# Fitting a minibinder to an Ogr/Delta-type zinc finger protein

An arginine midway along a target helix is the landmark of this site, offering a positive tip for salt bridges and a long hydrocarbon stem for nonpolar side chains to rest against. The target is a zinc finger Ogr/Delta-type domain-containing protein from Bacillota, and the binder is a 74-residue helical miniprotein.

Target sequence: MRKNKKKGNNPSKMRCPYCGAPMILRSADGIYKDNSQHNTLYVCRNYPECDTYVRTRPGTAQPLGTPANRELRALRIQAHRCFDAIHQNGYMTKRDAYVWLAALLQAPQSQAHIGFLSEYSCRKVIDESTRMLQQYAQRAAIRSSKEALS

Starting binder: QSESEKIAALINALLEIIEHPEKYLGEDEQKEAQKIIEKLEKISKKSSKEVKKFVSFLINLVEDFIKEVKEDDD

In silico complex, binder last:
Amino acid sequence: MRKNKKKGNNPSKMRCPYCGAPMILRSADGIYKDNSQHNTLYVCRNYPECDTYVRTRPGTAQPLGTPANRELRALRIQAHRCFDAIHQNGYMTKRDAYVWLAALLQAPQSQAHIGFLSEYSCRKVIDESTRMLQQYAQRAAIRSSKEALS
Amino acid sequence: QSESEKIAALINALLEIIEHPEKYLGEDEQKEAQKIIEKLEKISKKSSKEVKKFVSFLINLVEDFIKEVKEDDD
Repeated sequence: MRKNKKKGNNPSKMRCPYCGAPMILRSADGIYKDNSQHNTLYVCRNYPECDTYVRTRPGTAQPLGTPANRELRALRIQAHRCFDAIHQNGYMTKRDAYVWLAALLQAPQSQAHIGFLSEYSCRKVIDESTRMLQQYAQRAAIRSSKEALS
Repeated sequence: QSESEKIAALINALLEIIEHPEKYLGEDEQKEAQKIIEKLEKISKKSSKEVKKFVSFLINLVEDFIKEVKEDDD
């Protein structure tokens, strides 16, 4: 008998993973440079000293991932760029790239949001994309130089 | 003095930035990344089509990252 308690995200009990303070739901005004889309965030109570937040799904109080400080948010930006670049450069079809992403995240596609991944997932996306880029470089002969590898 | 060696070193420097974006959030680090981009753009102009395509791809990745960090500063 399994209850559907796996919200994983009782937002009223969410704690900052860096400083332990409660995460407070509020408007992104004053945090986002441009909040014309009226986003809301769960923000660490100790903001701005602790710069941790996570966006909610528009029109809801459901967080779209885990709370992230500036460093993790940078990782999410980079993972997104690396993923887009892989299929835009023709290494994979767009379809194959999304299948690969869902498998990498071990998550249903409805929950696979590349720009808001966990640190682990972001690093996997970056690492796997970088590996593909390095393989491309080797085919382009720039990486075949023995001096570059020495 | 080999241009091939210089290009490889600059490519590896960009790959380091790509793999560790959290180390490049400050203005000084971003200026250094931009210097690497500028050097690579100049030296790679005479490279093969395949090398220029890969170089342009890496540069776009890093430039887009820097732009997003500066503009959104989350």

All structures and outcomes here are computed, judged at a predicted interface rather than measured. Each trial mutates the incumbent, the best binder so far.

## 1. Phe57→Asn/Phe65→Val

In the binder's third helix, Phe57 rests against target Ala85, Asn89 and Leu133, and Phe65 against target Ala74, Ile77 and Gln78. I'd call this pair a loser for predicted binding. No reliable placement emerges, perhaps because polar asparagine and short valine cannot jointly replace the rings' nonpolar surface.

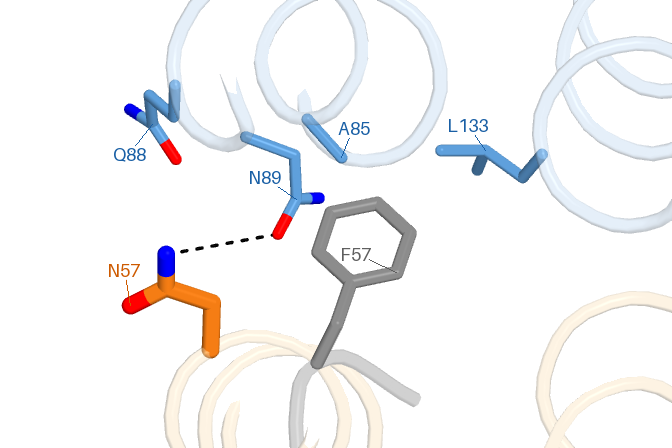
Phe57→Asn, with the old side chain gray, the new one orange, and target Ala85, Gln88, Asn89 and Leu133 blue. In every panel, a dashed line is a polar contact in that particular model; the text counts only contacts that most of the models share.

## 2. Ala8→Leu/Phe54→Met/Asp73→Phe

Ala8, in the first helix, has no regular partner. Phe54 meets target Leu133, Tyr136 and Ala137, while Asp73, in the tail, pairs with target Arg70. If these mutations are made, the binder is predicted to bind far better, and the variant becomes the incumbent.

Leu8 reaches target Gln138 and Ala141, flexible Met54 lies against target Tyr91, Tyr136 and Ala137, and Phe73 grazes target Tyr53. Added nonpolar contact plausibly helps, though no single mutation can take the credit.

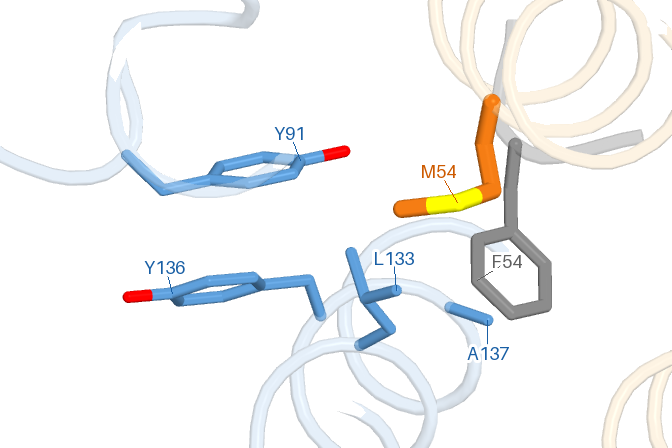
Phe54→Met beside target Tyr91, Leu133, Tyr136 and Ala137.

## 3. Ile36→Thr

Ile36, in the second helix, makes no lasting contact with the target. Under this variant, the modelled interaction is favoured, and Thr36 is carried forward. The smaller, more polar threonine also stays clear of the target, so contacts do not explain the gain.

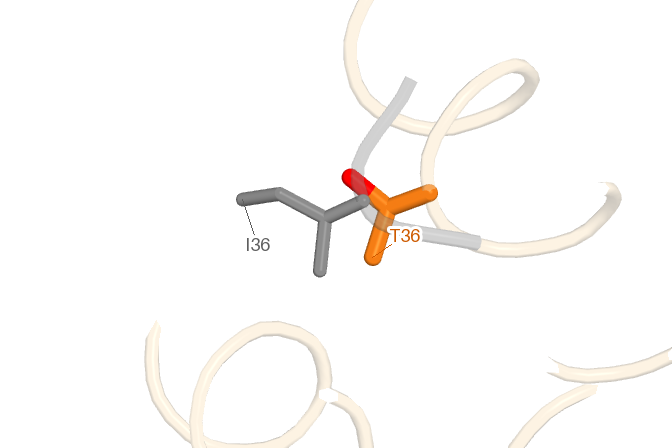
Ile36→Thr, with no target residue close enough to draw.

## 4. Glu19→Pro/Glu50→His/Leu61→Gly

All three positions are helical. Glu19 sits near the like-charged target Asp127, Glu50 touches target Ala140 and pairs with Arg143, and Leu61 leans on the landmark, target Arg81. I'd expect this set to be a heavy loser for binding. The binder finds no dependable position. Proline and glycine both destabilize helices, which may compound the removal of the acid and the leucine side chain.

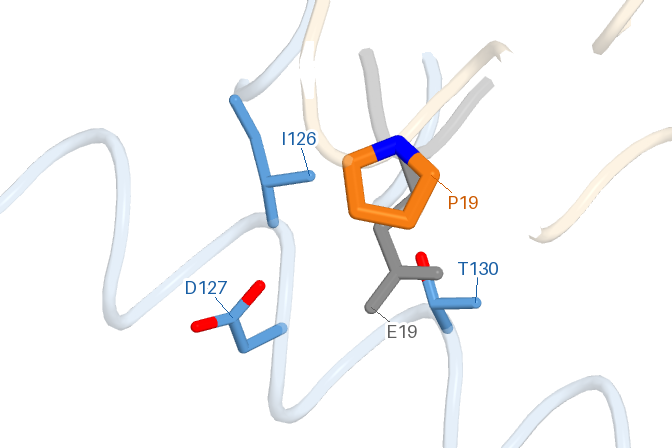
Glu19→Pro near target Ile126, Asp127 and Thr130.

## 5. Ser4→Arg/Asn12→His/Phe65→His

In the first helix, Ser4 and Asn12 hydrogen-bond to target Ser145 and Gln134, respectively. Phe65 covers target Ala74, Ile77 and Gln78. With these mutations, the binder is predicted to bind far worse, and its placement becomes uncertain. Larger side chains may spoil the hydrogen bonds, and histidine is probably too polar for the Phe65 patch.

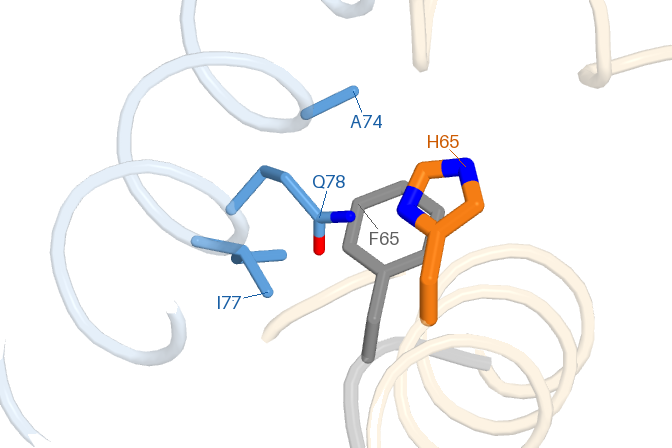
Phe65→His beside target Ala74, Ile77 and Gln78.

## 6. Ser48→Asp/Asp72→Ile

Ser48, in a loop, brushes target Ser144. Asp72, in the tail, hydrogen-bonds to target Tyr53 through both backbone and side chain and forms a salt bridge with target Arg73. Under this variant, the computed interaction is strongly disfavoured.

Ile72 meets target Tyr32 instead, Asp48 lies near the like-charged target Glu147, and binder Glu50 loses its partners. Binder Phe73 gains contact with target Arg73 and Ala74, but apparently this cannot replace the polar anchoring.

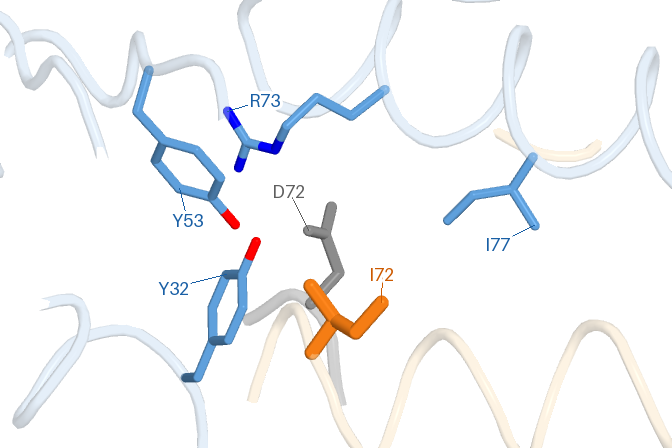
Asp72→Ile among target Tyr32, Tyr53, Arg73 and Ile77.

## 7. Leu15→Gln/Glu22→Leu/Phe65→Arg

Leu15, in the first helix, touches target Gln134. Glu22, in the following loop, contacts target Glu71 and pairs with Arg123, while Phe65 occupies its usual patch. I'd call this a major loser for predicted binding. No trustworthy arrangement results, plausibly because polar groups replace two nonpolar ones while a salt-bridging acid disappears.

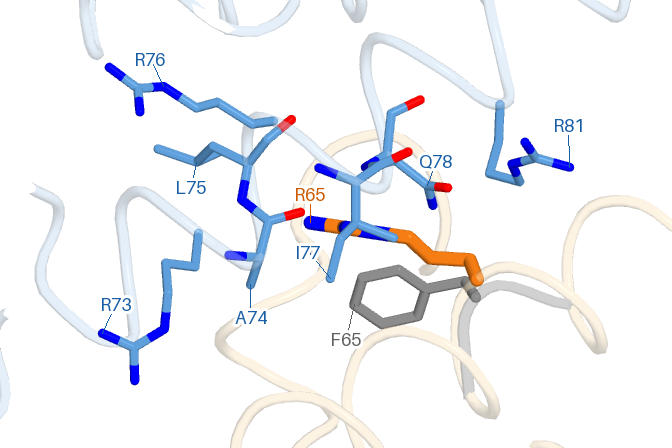
Phe65→Arg, laid onto the earlier design's pose, near target Ala74, Ile77, Gln78 and Arg81.

## 8. Ser48→Asp/Phe57→Leu

Ser48 skims target Ser144, and Phe57 lies against target Ala85, Asn89 and Leu133. If both are changed, the binder is expected to bind about equally well, so the incumbent stays.

Leu57 keeps the ring's partners and adds target Tyr91, suggesting that an aliphatic side chain suffices. Asp48 touches target Ser144 and is again near Glu147. Its apparent tolerance points to Asp72→Ile as the likelier culprit in trial 6.

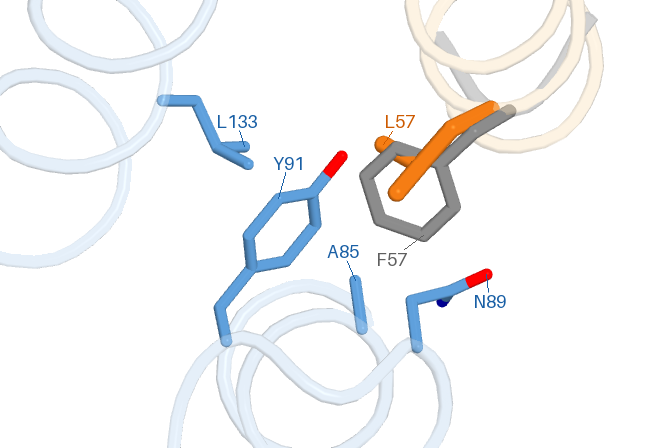
Phe57→Leu among target Ala85, Asn89, Tyr91 and Leu133.

## 9. Glu19→Lys/Phe73→Tyr

Glu19 faces the negative charge of target Asp127, and binder Phe73 now only grazes target Ile31. Under this variant, the predicted interaction is favoured, giving a new incumbent.

Lys19 lightly touches target Ile126, Asp127 and Thr130, probably relieving repulsion. Tyr73 settles against target Tyr32 and hydrogen-bonds to the backbone of target Asp34. Either mutation could account for the gain.

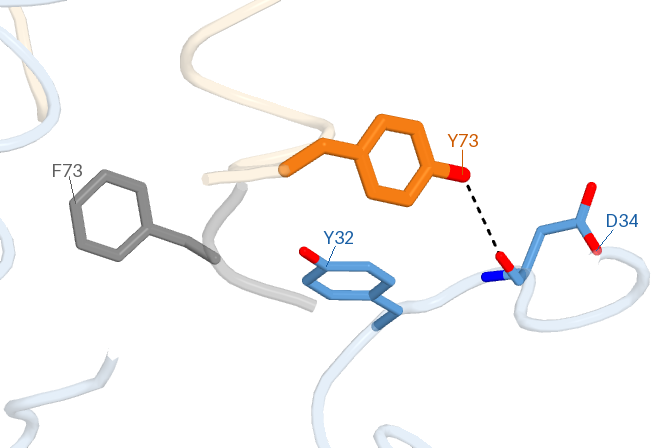
Phe73→Tyr beside target Tyr32 and Asp34, with the old binder laid onto the new pose.

## 10. Asp64→Glu/Asp72→Ile

Asp64, in the third helix, just reaches target Arg81, while Asp72 holds target Tyr53 and Arg73. I'd call this pair a large loser for modelled binding.

Glu64 behaves much like the aspartate. Ile72 shifts to target Ala74, with a backbone hydrogen bond to target Arg70, and binder Tyr73 loses its contacts. Without its carboxylate, position 72 seems unable to keep the tail in place.

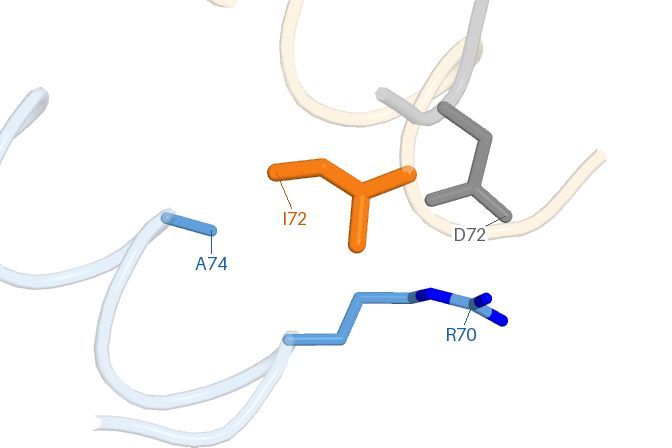
Asp72→Ile near target Arg70 and Ala74, with the old binder laid onto the new pose.

## 11. Lys70→Tyr/Asp72→Arg

Binder Lys70, late in the third helix, brushes target Lys33, and Asp72 bonds with target Tyr53 and Arg73. If these mutations are made, the binder is predicted to bind worse.

Tyr70 finds no steady partner, and Arg72 only skims target Arg70 and Ile77. Binder Leu8, Asn12 and Leu15 gain contacts, while Ile18 and Pro21 lose some. A positive charge likely suits this arginine-rich corner poorly.

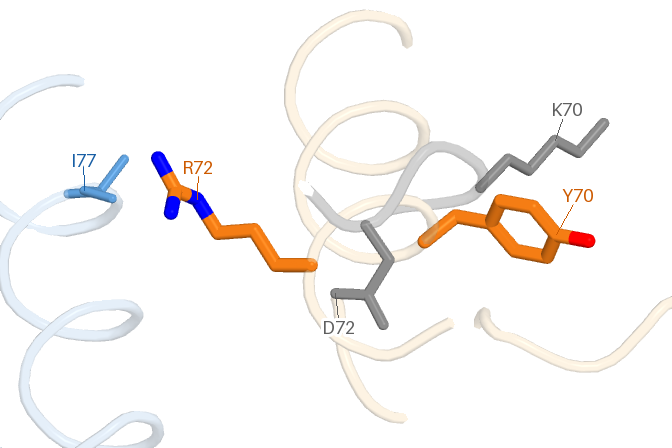
Lys70→Tyr/Asp72→Arg with target Ile77, the old binder laid onto the new pose.

## 12. Lys53→Asn/Glu68→Asp/Asp72→Ile

In the third helix, binder Lys53 grazes target Asn89, and Glu68 lies along target Ile77 and Arg81, forming a salt bridge with the arginine. Asp72 again holds target Tyr53 and Arg73. Under this variant, the computed interaction is heavily disfavoured.

Asn53 has no lasting contact, and Asp68 keeps the bridge. Ile72 merely brushes target Tyr53 and Ile77, and binder Tyr73 again lets go. The recurring suspect is the loss of Asp72, although it is never mutated alone.

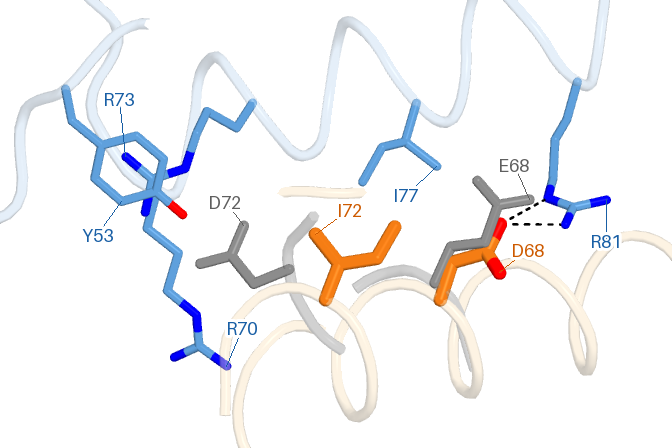
Glu68→Asp/Asp72→Ile near target Tyr53, Arg70, Arg73, Ile77 and Arg81.

## 13. Tyr73→Leu

Binder Tyr73 rests on target Tyr32 and hydrogen-bonds to the backbone of target Asp34. I'd call this mutation neutral for predicted binding, and tyrosine stays. Leu73 retains the Tyr32 contact without the hydrogen bond, which suggests that the bond adds little.

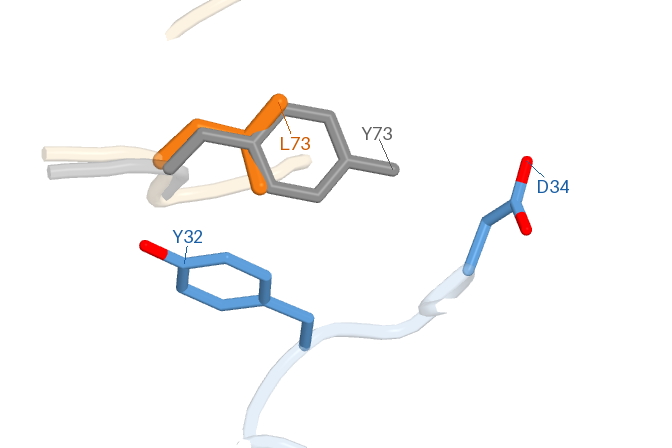
Tyr73→Leu beside target Tyr32 and Asp34.

## 14. Ser2→Asn/Ile11→Met/Phe65→Leu

Ser2, at the binder's N-terminus, has no regular partner. Ile11, in the first helix, touches target Ala137, and Phe65 covers target Ala74, Ile77 and Gln78. With these mutations, the binder is expected to bind about equally well, and none is kept.

Asn2 stays free, Met11 keeps target Ala137, and Leu65 moves to target Gln78 and Arg81. Binder Leu8, Leu15 and Lys19 gain contacts as Asn12 and Ile18 lose some. Leucine may offer the nonpolar reach that valine, histidine and arginine lack, though each comes with other mutations.

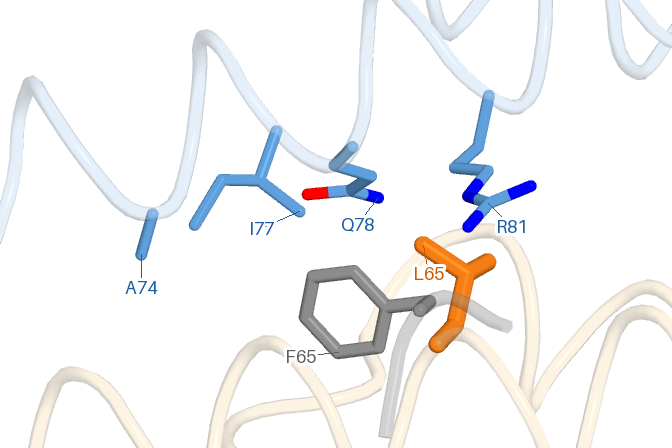
Phe65→Leu among target Ala74, Ile77, Gln78 and Arg81.

## 15. Leu25→Ile

Leu25, in the loop after the first helix, rests against target Arg70 and hydrogen-bonds to it through the backbone. Under this variant, the predicted interaction is strongly disfavoured.

Ile25 touches target Arg70, Glu71 and Ala74, but the hydrogen bond disappears, as do binder Tyr73's contacts. Isoleucine branches closer to the backbone and may reshape the loop, so even an isomer can be a disruptive substitute.

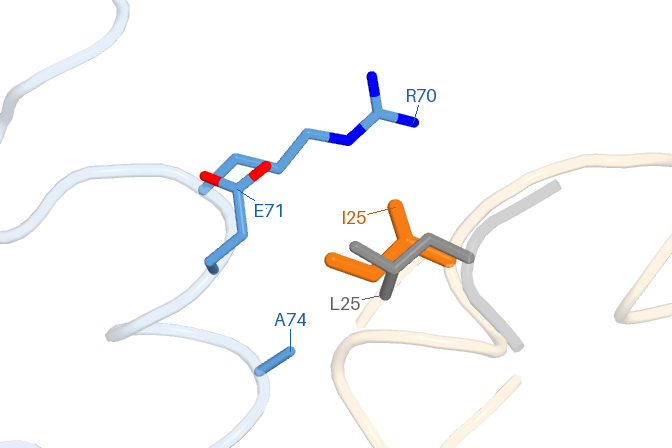
Leu25→Ile beside target Arg70, Glu71 and Ala74.

## 16. Ser2→Asn/Ala33→Val/Glu68→Asp

Neither Ser2 nor Ala33, in the second helix, steadily touches the target. Glu68 contacts target Ile77 and pairs with Arg81. I'd call this set a severe loser for modelled binding.

Asn2 and Val33 remain off the interface, Asp68 keeps Ile77 and the salt bridge, and binder Met54 gains target Tyr91. These contacts do not explain the drop.

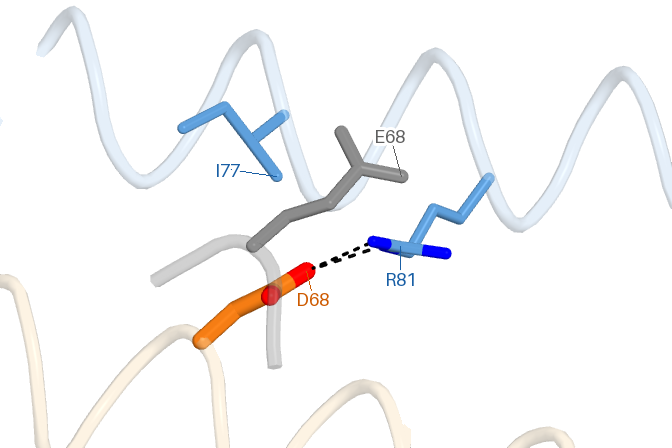
Glu68→Asp beside target Ile77 and Arg81.

## 17. Ser2→Asn/Glu68→Asp

Ser2 again starts without a partner, and Glu68 against target Ile77 and Arg81. If just these mutations are made, the binder is predicted to bind about equally well, and the incumbent stands.

Asn2 stays free, while Asp68 still touches target Ile77 and bridges to Arg81. The comparison implicates Ala33→Val in trial 16. Valine, bulkier and less suited to helices, may disturb the binder's own fold.

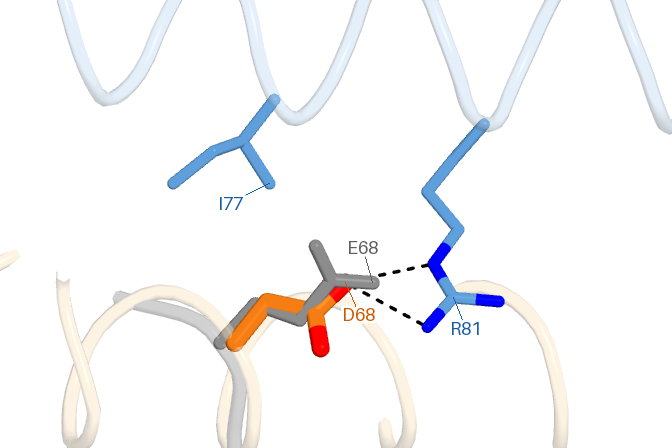
Glu68→Asp with target Ile77 and Arg81.

## The resulting design

The best design comes from trial 9 and carries Ala8→Leu/Glu19→Lys/Ile36→Thr/Phe54→Met/Asp73→Tyr. It is predicted to bind far better than the starting binder, with a confidently modelled interface.

Final binder: QSESEKILALINALLEIIKHPEKYLGEDEQKEAQKTIEKLEKISKKSSKEVKKMVSFLINLVEDFIKEVKEDYD

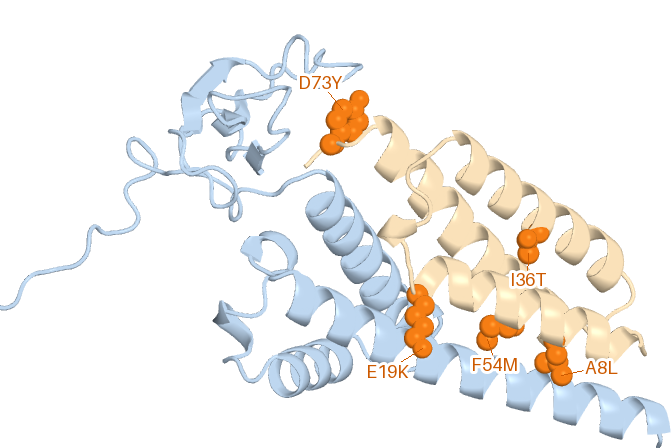
The final complex, with the target pale blue, the binder pale orange, and side chains that differ from the start as orange spheres.

## What this target wants

The predictions favour nonpolar side chains along the target's helices. Binder Leu8, Ile11, Leu15 and Met54 cover the stretch from target Gln134 to Ala141, while Phe57, Leu61 and Phe65 follow target Ala74 to Asn89. Leucine appears acceptable at 57 and 65.

Around this core, they favour acids facing the target's arginines: Glu22 for Arg123, Glu50 for Arg143, either acid at 68 for Arg81, and especially Asp72 for Arg73 and Tyr53. Binder position 73 suits tyrosine or leucine against target Tyr32, and lysine at 19 seems to suit target Asp127. Leu25 should stay against target Arg70, with Ala33 and Thr36 retained away from the interface.

The predictions argue against replacing Asp72 with isoleucine or arginine, and against branching near the backbone at 25 or 33. More tentatively, since these changes come only in combinations, they discourage small or polar residues at 57 and 65 and proline or glycine within the contacting helices.